The starting design is a 67-residue minibinder that lays two helices against its target, a PadR N-terminal domain-containing transcription regulator from a Candidatus Bathyarchaeota archaeon.

Target sequence: MQEVTMDETSVAKASKKIEERIIKKTLDLIVLRALEDESMSGYAIILFVNRKFGIRLSAGTVYSLLYSLERKNFIRAQVGKGAKCYVLSKKGEVTLRALKKMQNRLRALYGDIF

Starting design: PLSRMERVFERLFRRFERRLRRLRRRHRRRRRRSGRSSEELAEEFIEEVIDAFQEFLSGIFNYPDAQ

The predicted pose of the binder on its target:
Amino acid sequence: MQEVTMDETSVAKASKKIEERIIKKTLDLIVLRALEDESMSGYAIILFVNRKFGIRLSAGTVYSLLYSLERKNFIRAQVGKGAKCYVLSKKGEVTLRALKKMQNRLRALYGDIF
Amino acid sequence: PLSRMERVFERLFRRFERRLRRLRRRHRRRRRRSGRSSEELAEEFIEEVIDAFQEFLSGIFNYPDAQ
């Protein structure tokens, strides 16, 4: 407990920084997966990411990403019940499907690397 | 259209795969050398892997729309 307690505090802090970096660098994939089965408002997407991953992304960061994904036609706005909601576009669906087909190969690479 | 997109994605994935294997070889060489903590090397390797994956995803997410 003695040396592990000191190392645990340092490791936990470093691990959290790395985790946040991973989440931020893969946000576009995270958003596509969140929209796979349902439409979501921008606010709902912010809450989903922050709660699920235990981080606090700014609303500006998430809205900037949504704007980019919409401009690139990976998601599209639809008329919702009062709030702007997003769904996957056809391009977004095909993209996610292709990435899922690569899933077993990604797992094999992960196993080889780690 | 779809087959073209899939071919491009396959090419991006193969480039990512090659980069990961190179990073693993470099990491294994660096672990054999003394002078750096295994924690520092592990963190650096993880960041390099994340960067490689992000580059792959960037290629995917910058794929242009068909006109």
């Amino acid at each position: 407990m003695q040396e592990v307690t000191m190392d645990e505090t340092s490791v936990a802090k470093a691990s959290k920084k790395i985790e946040e970096r991973i989440i931020k660098k893969t946000l576009d994939l995270i958003v596509l997966r969140a929209l796979e089965d349902e439409s979501m408002s921008g606010y709902a997407i912010i809450l989903f990411v922050n709660r699920k991953f235990g981080i606090r992304l700014s609303a500006g960061t998430v809205y900037s990403l949504l704007y980019s994904l919409e401009r690139k036609n990976f998601i599209r706005a639809q008329v919702g019940k009062g709030a702007k909601c997003y769904v996957l576009s056809k391009k977004g669906e095909v993209t996610l499907r292709a990435l899922k087909k690569m899933q077993n190969r990604l797992r094999a690479l992960y196993g080889d690397i780690f | 259209p779809l087959s073209r997109m899939e071919r491009v994605f396959e090419r991006l994935f193969r480039r990512f795969e090659r980069r990961l294997r190179r990073l693993r070889r470099r990491h294994r060489r660096r672990r054999r050398r003394s002078g750096r903590s295994s924690e520092e090397l592990a963190e650096e390797f993880i960041e390099e892997v994340i960067d490689a994956f992000q580059e792959f995803l960037s290629g995917i997410f910058n794929y242009p729309d068909a006109q």

All structures and binding effects here are computed estimates, and none has been measured.

The binder's first helix runs along the target from Val94 to Ile113, presenting Phe9, Phe13, Phe16 and Leu20, while its Glu10 forms a salt bridge with target Arg105. The second helix crosses the target's Ile18 to Leu32 stretch and also reaches target Leu99 and Phe114. Near its end, binder Phe61 sits among target Leu29, Leu32, Leu69 and Phe74. Each variant is built on and compared with the template, meaning the best design so far, and substitutions always refer to the binder.

## Variant 1: positions 9 and 17

The predicted binding call for p.Phe9Leu/p.Glu17Arg is a gain. On the first helix, binder Phe9 rests against target Thr95 and Ala98. The smaller leucine keeps Ala98 and trades Thr95 for Leu99 and Met102, which may be a better hydrophobic fit. Binder Arg17 touches target Leu109 as the glutamate does, but brings a positive charge near target Arg105, normally a liability. Neither substitution can be credited alone, and both enter the template.

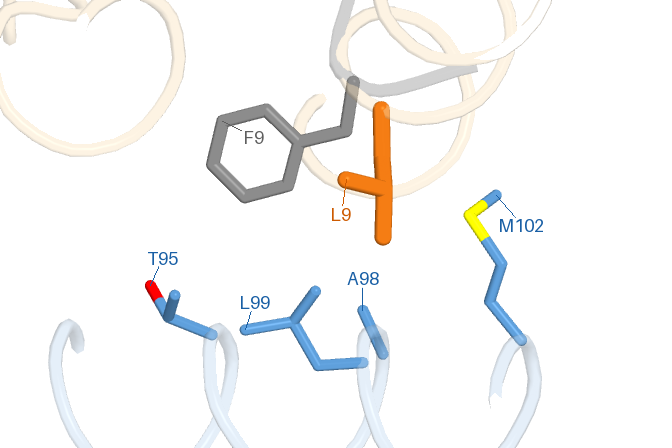
The p.Phe9Leu site with target Thr95, Ala98, Leu99 and Met102, showing the old side chain in gray, the new one in orange and target residues in blue. Dashes in these pictures mark polar contacts in a single prediction; the text follows the consensus of the predictions, so the two can differ.

## Variant 2: position 39

p.Glu39Leu: no predicted change in binding. Neither side chain at this second-helix position makes a lasting contact with the target, so the added hydrophobic surface has no evident partner. A salt bridge between binder Asp51 and target Lys25 disappears without apparent cost. The template keeps Glu39.

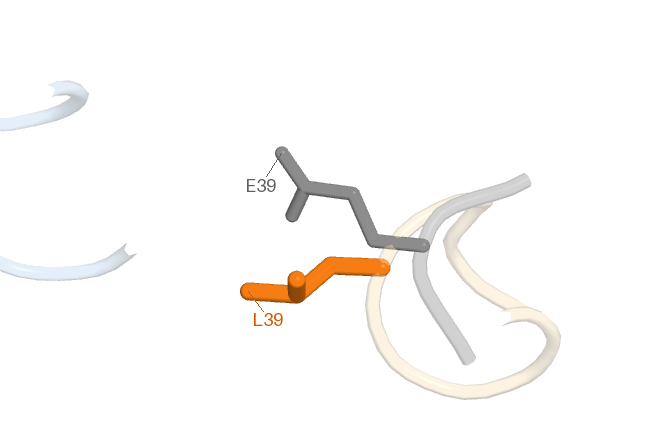
The p.Glu39Leu site, with no target residue near enough to draw.

## Variant 3: positions 5 and 16

The thing to know about p.Met5Gln/p.Phe16Ala is that it leaves the modelled interaction about as strong as before. Binder Gln5 retains methionine's contact with target Val94, reaches target Lys91 and hydrogen-bonds to target Thr95. Further along the first helix, Ala16 is too short to replace the phenylalanine's contacts with target Leu106 and Leu109. A gain and a loss may cancel, or both may matter little. Neither substitution is kept.

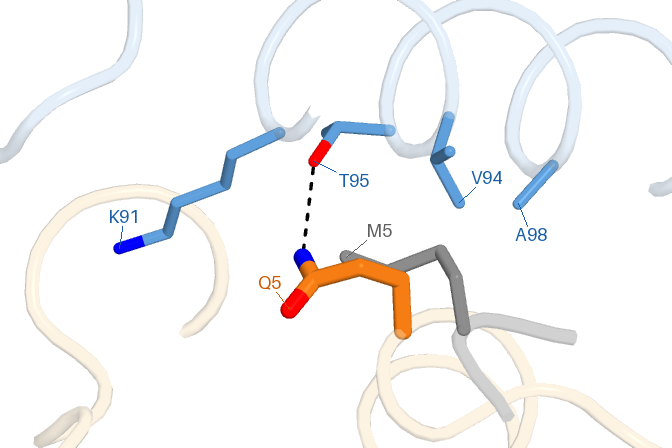
The p.Met5Gln site with target Lys91, Val94, Thr95 and Ala98.

## Variant 4: position 47

With p.Glu47Asp, the binder likely ranks alongside the template in predicted binding. Aspartate is one methylene shorter and no longer lies against target Arg21, yet it preserves the salt bridge to that residue. Charge therefore seems more relevant than length at this second-helix position. Glu47 stays.

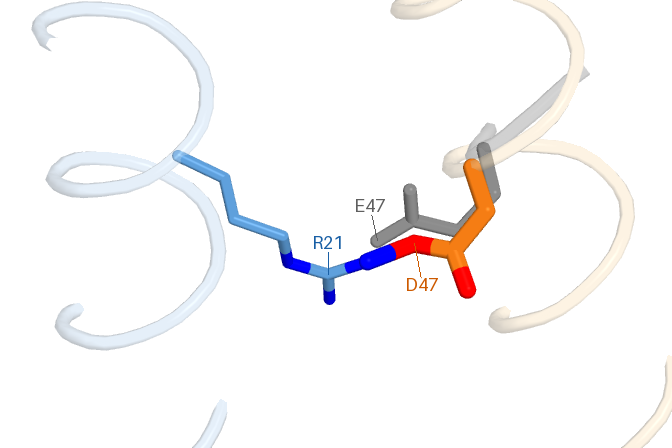
The p.Glu47Asp site with target Arg21.

## Variant 5: position 56

The binder with p.Phe56Met is expected to bind far less avidly than the template. Binder Phe56, on the second helix, presses against target Leu99, whereas methionine only grazes target Leu106. The binder also loses its Arg21 salt bridge to target Asp112 and its Val49 contact with target Phe114. Both side chains are hydrophobic, so the broad, rigid ring probably supplies a shape that a flexible chain cannot. The template is unchanged.

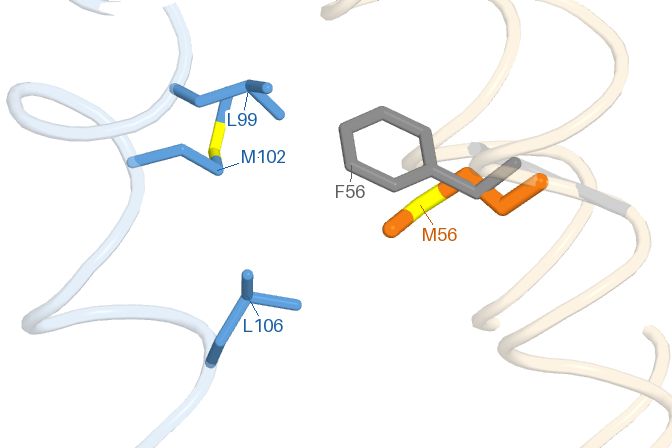
The p.Phe56Met site with target Leu99, Met102 and Leu106.

## Variant 6: positions 10 and 65

With p.Glu10Asp/p.Asp65Ala applied, predicted binding is reduced. Binder Asp10 preserves the salt bridge to target Arg105. At the end of the second helix, however, Ala65 gives up the aspartate's packing and salt bridge with target Lys91. That is the most visible loss, but a paired change cannot establish the cause. Both are set aside.

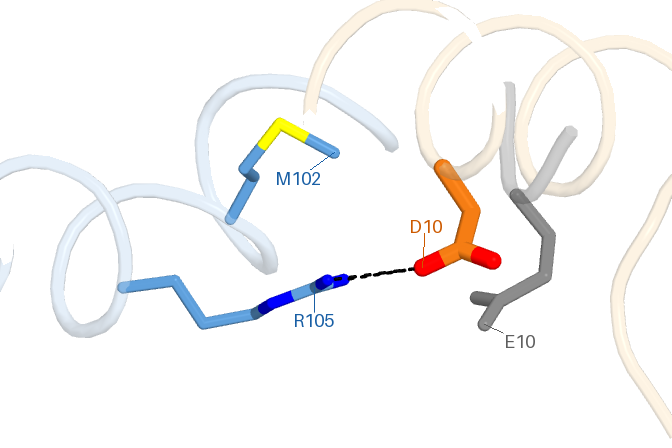
The p.Glu10Asp site with target Met102 and Arg105.

## Variant 7: positions 16 and 17

The computed binding call for p.Phe16Tyr/p.Arg17Asn is a large loss. Binder Tyr16 still meets target Leu106 and Leu109, and Asn17 still touches target Leu109 while removing the like charge near target Arg105. These local contacts do not explain the result. Elsewhere the packing shifts, and binder Leu9, Arg21 and Val49 lose target Met102, Asp112 and Phe114, respectively. The helices may be seated differently, through either substitution or both. Neither is adopted.

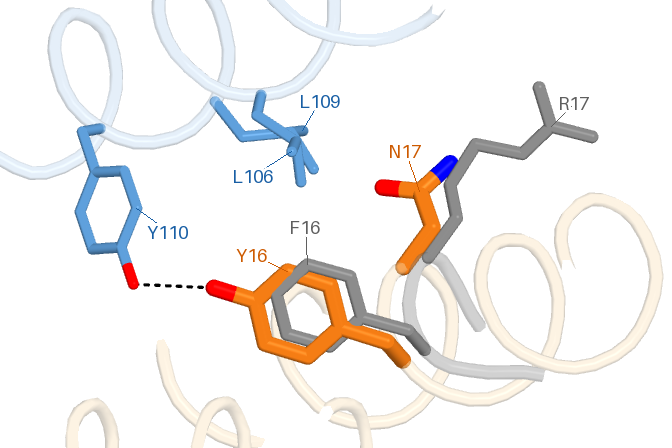
The p.Phe16Tyr/p.Arg17Asn sites with target Leu106, Leu109 and Tyr110.

## Variant 8: position 10

p.Glu10Lys: a much worse binder, by prediction. The salt bridge to target Arg105 gives way to two positive charges close together, in a region where binder Arg17 already adds another. Because this substitution comes alone, it is good evidence that the site prefers an acid to a base. Glu10 remains.

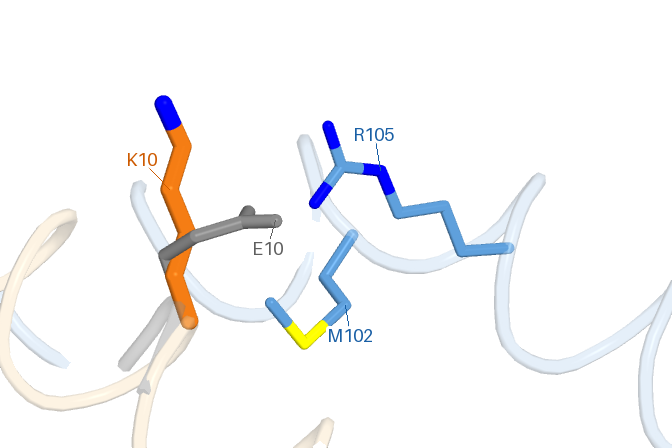
The p.Glu10Lys site with target Met102 and Arg105.

## Variant 9: positions 9 and 60

The thing to know about p.Leu9Tyr/p.Ile60Asn is that it greatly weakens the predicted interaction. In the template, binder Leu9 and Ile60 converge on target Leu99 from different helices, with Leu9 also covering target Ala98 and Met102. The variant cannot be placed reliably, so its contacts are unknown. Adding polar groups at this hydrophobic patch is a plausible cause, though the blame cannot be divided. The template stands.

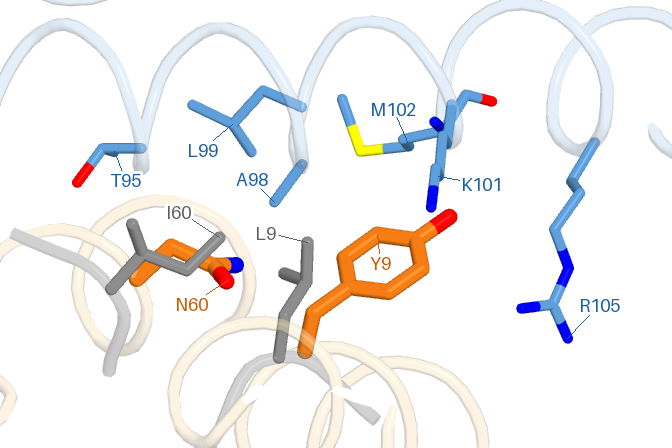
The p.Leu9Tyr/p.Ile60Asn sites with target Thr95, Ala98, Leu99, Lys101, Met102 and Arg105.

## Variant 10: position 64

With p.Pro64Phe, the binder likely ranks above the template in predicted binding. Proline, near the end of the second helix, has no consistent contact with the target. Phenylalanine reaches target Phe74, Val94, Thr95 and Ala98, and probably helps by burying this largely nonpolar surface.

The surroundings adjust too. Binder Phe53 gains target Leu106, binder Phe61 gains target Thr95 and binder Asp65 gains target Lys72. On the first helix, Met5 leaves target Val94, and Leu9 leaves target Leu99 and Met102. Phe64 joins the template.

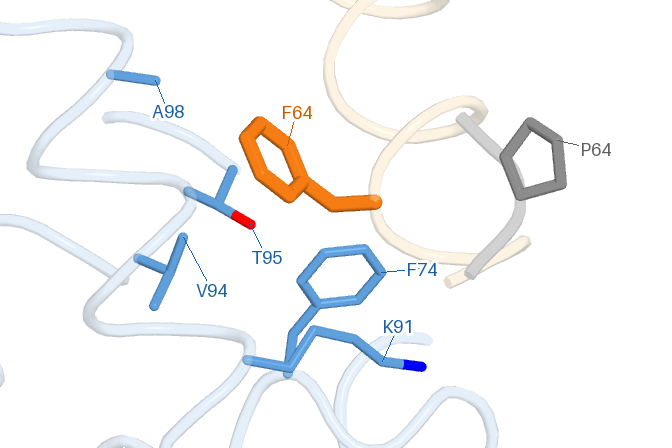
The p.Pro64Phe site with target Phe74, Lys91, Val94, Thr95 and Ala98, with the old binder laid onto the new pose.

## Variant 11: position 65

The binder with p.Asp65Ala is expected to bind about as avidly as the template. Alanine loses the salt bridge to target Lys91 and the contact with target Lys72, but still touches target Phe74. The backbone at binder positions 64 and 65 now hydrogen-bonds to target Lys91, perhaps compensating. The salt bridge thus appears dispensable with Phe64 present, which does not settle its role in variant 6. Asp65 is retained.

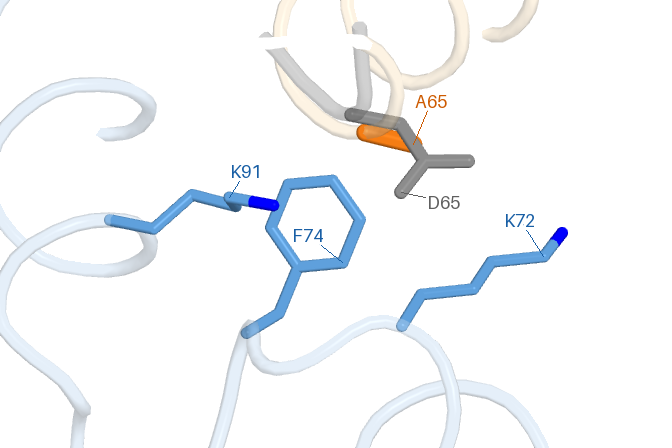
The p.Asp65Ala site with target Lys72, Phe74 and Lys91.

## Variant 12: positions 16 and 50

With p.Phe16His/p.Ile50Thr applied, modelled binding is enhanced. Binder position 16 exchanges its packing against target Leu106 and Leu109 for a hydrogen bond to target Tyr110, something histidine's ring nitrogens allow and phenylalanine cannot offer. On the second helix, Thr50 keeps isoleucine's contacts with target Ile22 and Lys25 using a smaller, more polar side chain.

Binder Leu20 also gains target Tyr110 and binder Leu57 gains target Leu99, although some contacts go, including binder Arg21's salt bridge to target Asp112. The new hydrogen bond is an appealing explanation, but neither substitution is isolated. Both pass into the template.

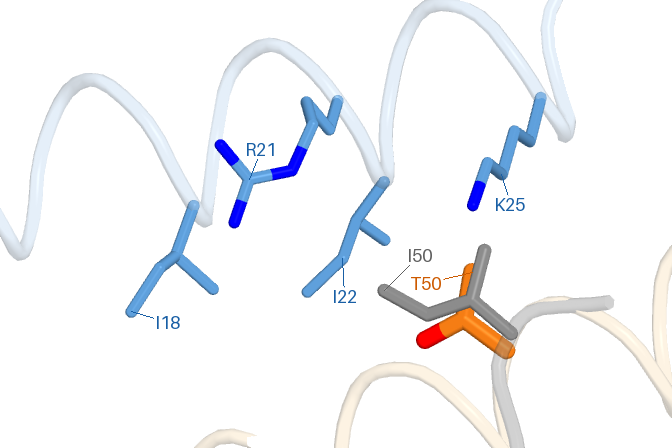
The p.Ile50Thr site with target Ile18, Arg21, Ile22 and Lys25.

## Variant 13: position 39

The predicted binding call for p.Glu39Leu on this template is no change. As in variant 2, neither glutamate nor leucine engages the target steadily, suggesting that the position lies outside the working interface. The substitution is not kept.

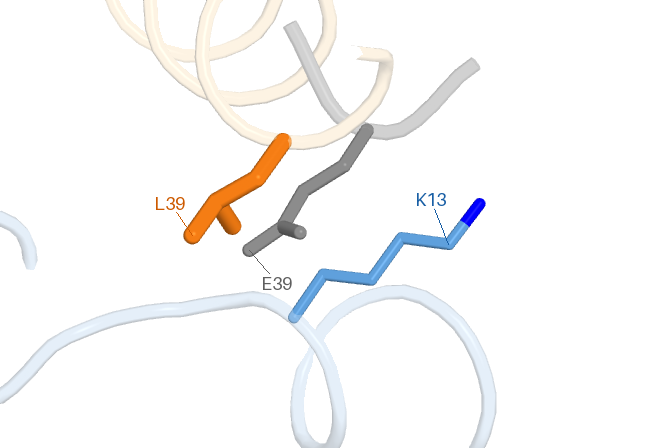
The p.Glu39Leu site with target Lys13.

## Variant 14: position 20

p.Leu20Val: essentially no change in computed binding. The shorter valine holds target Leu109 and Ile113 but no longer reaches target Tyr110. Binder Phe13 loses target Leu109, while binder Val49 and Phe53 pick up target Ile113 and Leu106, respectively. The patch seems able to repack around a smaller hydrophobic residue. Leu20 stays.

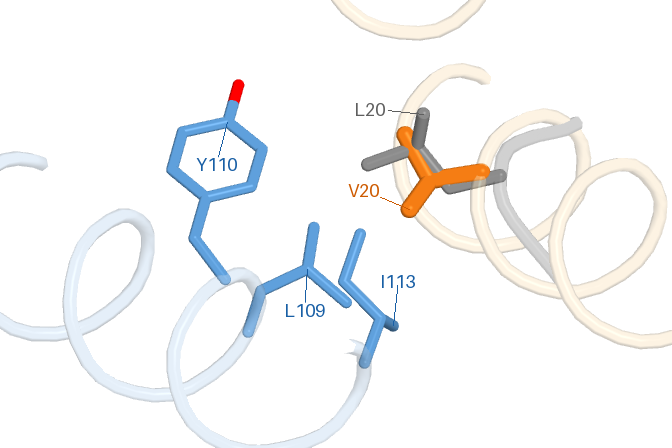
The p.Leu20Val site with target Leu109, Tyr110 and Ile113.

## Variant 15: position 10

The thing to know about p.Glu10Asp is that it leaves predicted binding much as it is. The salt bridge to target Arg105 survives, and binder Arg17 is no longer close to that arginine. Either acid appears to serve here. Both substitutions from variant 6 are therefore neutral singly on later templates, so that loss may reflect their combination or the earlier background. The template keeps Glu10.

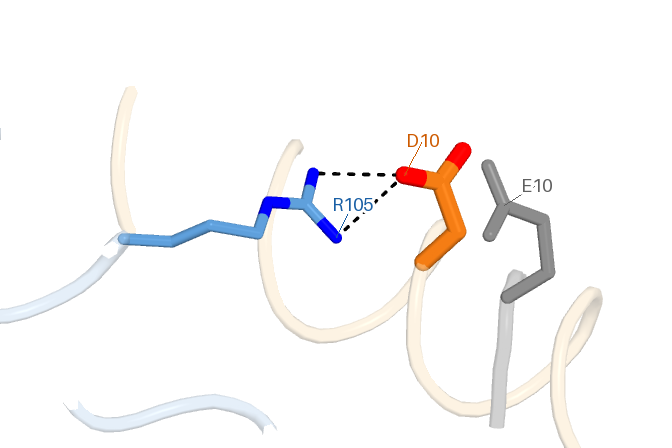
The p.Glu10Asp site with target Arg105.

## Variant 16: position 43

With p.Glu43Val, the binder likely ranks level with the template in predicted binding. Both side chains touch target Ile18 from the second helix. Valine might seem the natural partner for isoleucine, but glutamate's methylene groups may already provide what this contact needs. Glu43 remains.

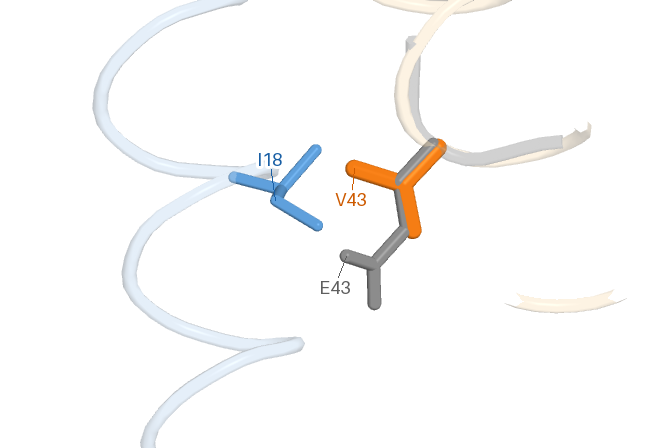
The p.Glu43Val site with target Ile18.

## Variant 17: positions 20 and 43

The binder with p.Leu20Val/p.Glu43Val is expected to bind about as avidly as the template. Binder Val20 again keeps target Leu109 and Ile113 while losing Tyr110, with similar repacking nearby, and binder Val43 stays against target Ile18. The two individually neutral substitutions show no benefit together, and neither is carried forward.

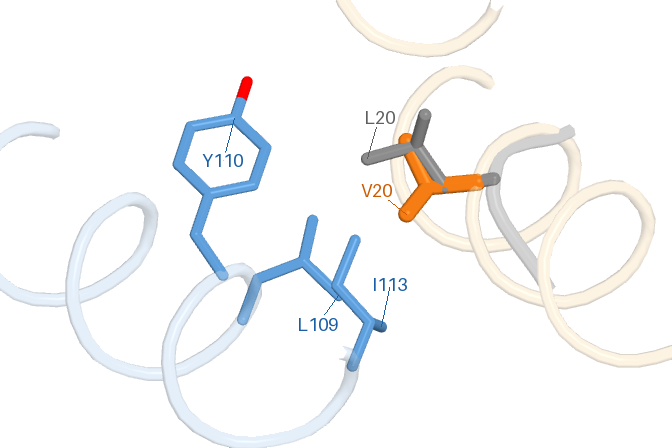
The p.Leu20Val site with target Leu109, Tyr110 and Ile113.

## The final design

The best design overall is variant 12, which carries p.Phe9Leu/p.Phe16His/p.Glu17Arg/p.Ile50Thr/p.Pro64Phe relative to the start. It is predicted to bind far better than the starting design, and its interface is modelled with confidence.

Final design: PLSRMERVLERLFRRHRRRLRRLRRRHRRRRRRSGRSSEELAEEFIEEVTDAFQEFLSGIFNYFDAQ

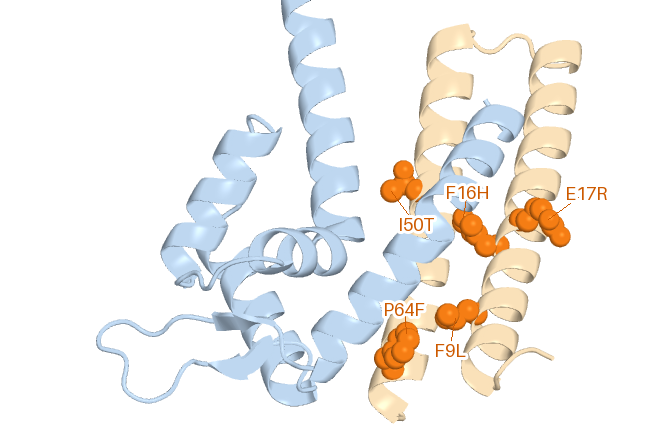
The whole final complex, with the target in pale blue, the binder in pale orange and side chains that differ from the start as orange spheres.

## What this target wants

The predictions favor a broad hydrophobic face built from both helices. Binder Phe13 and Leu20 cover the target between Arg105 and Ile113, Phe45 and Val49 meet target Phe114, and Phe53, Leu57, Ile60 and Phe61 spread over a surface that includes target Leu29, Leu32 and Leu99. The clearest evidence is for phenylalanine at binder position 56, beside target Met102 and Leu106 in the final design, and at 64, against target Phe74, Val94, Thr95 and Ala98.

Among polar contacts, the predictions favor an acid at binder position 10, facing target Arg105. Binder His16 hydrogen-bonds to target Tyr110, though its benefit is seen only together with Thr50. Likewise, Leu9 and Arg17 are supported only as a pair. Binder Arg24, Glu47 and Asp51 complement target Asp112, Arg21 and Lys25, respectively.

The modelled interface tolerates valine at binder positions 20 and 43, leucine at 39, aspartate at 47 and, with Phe64 present, alanine at 65, without gaining from any of them. The predictions argue strongly against binder Lys10, Met56 and the pairs Tyr9 with Asn60 and Tyr16 with Asn17, and less strongly against combining Asp10 with Ala65.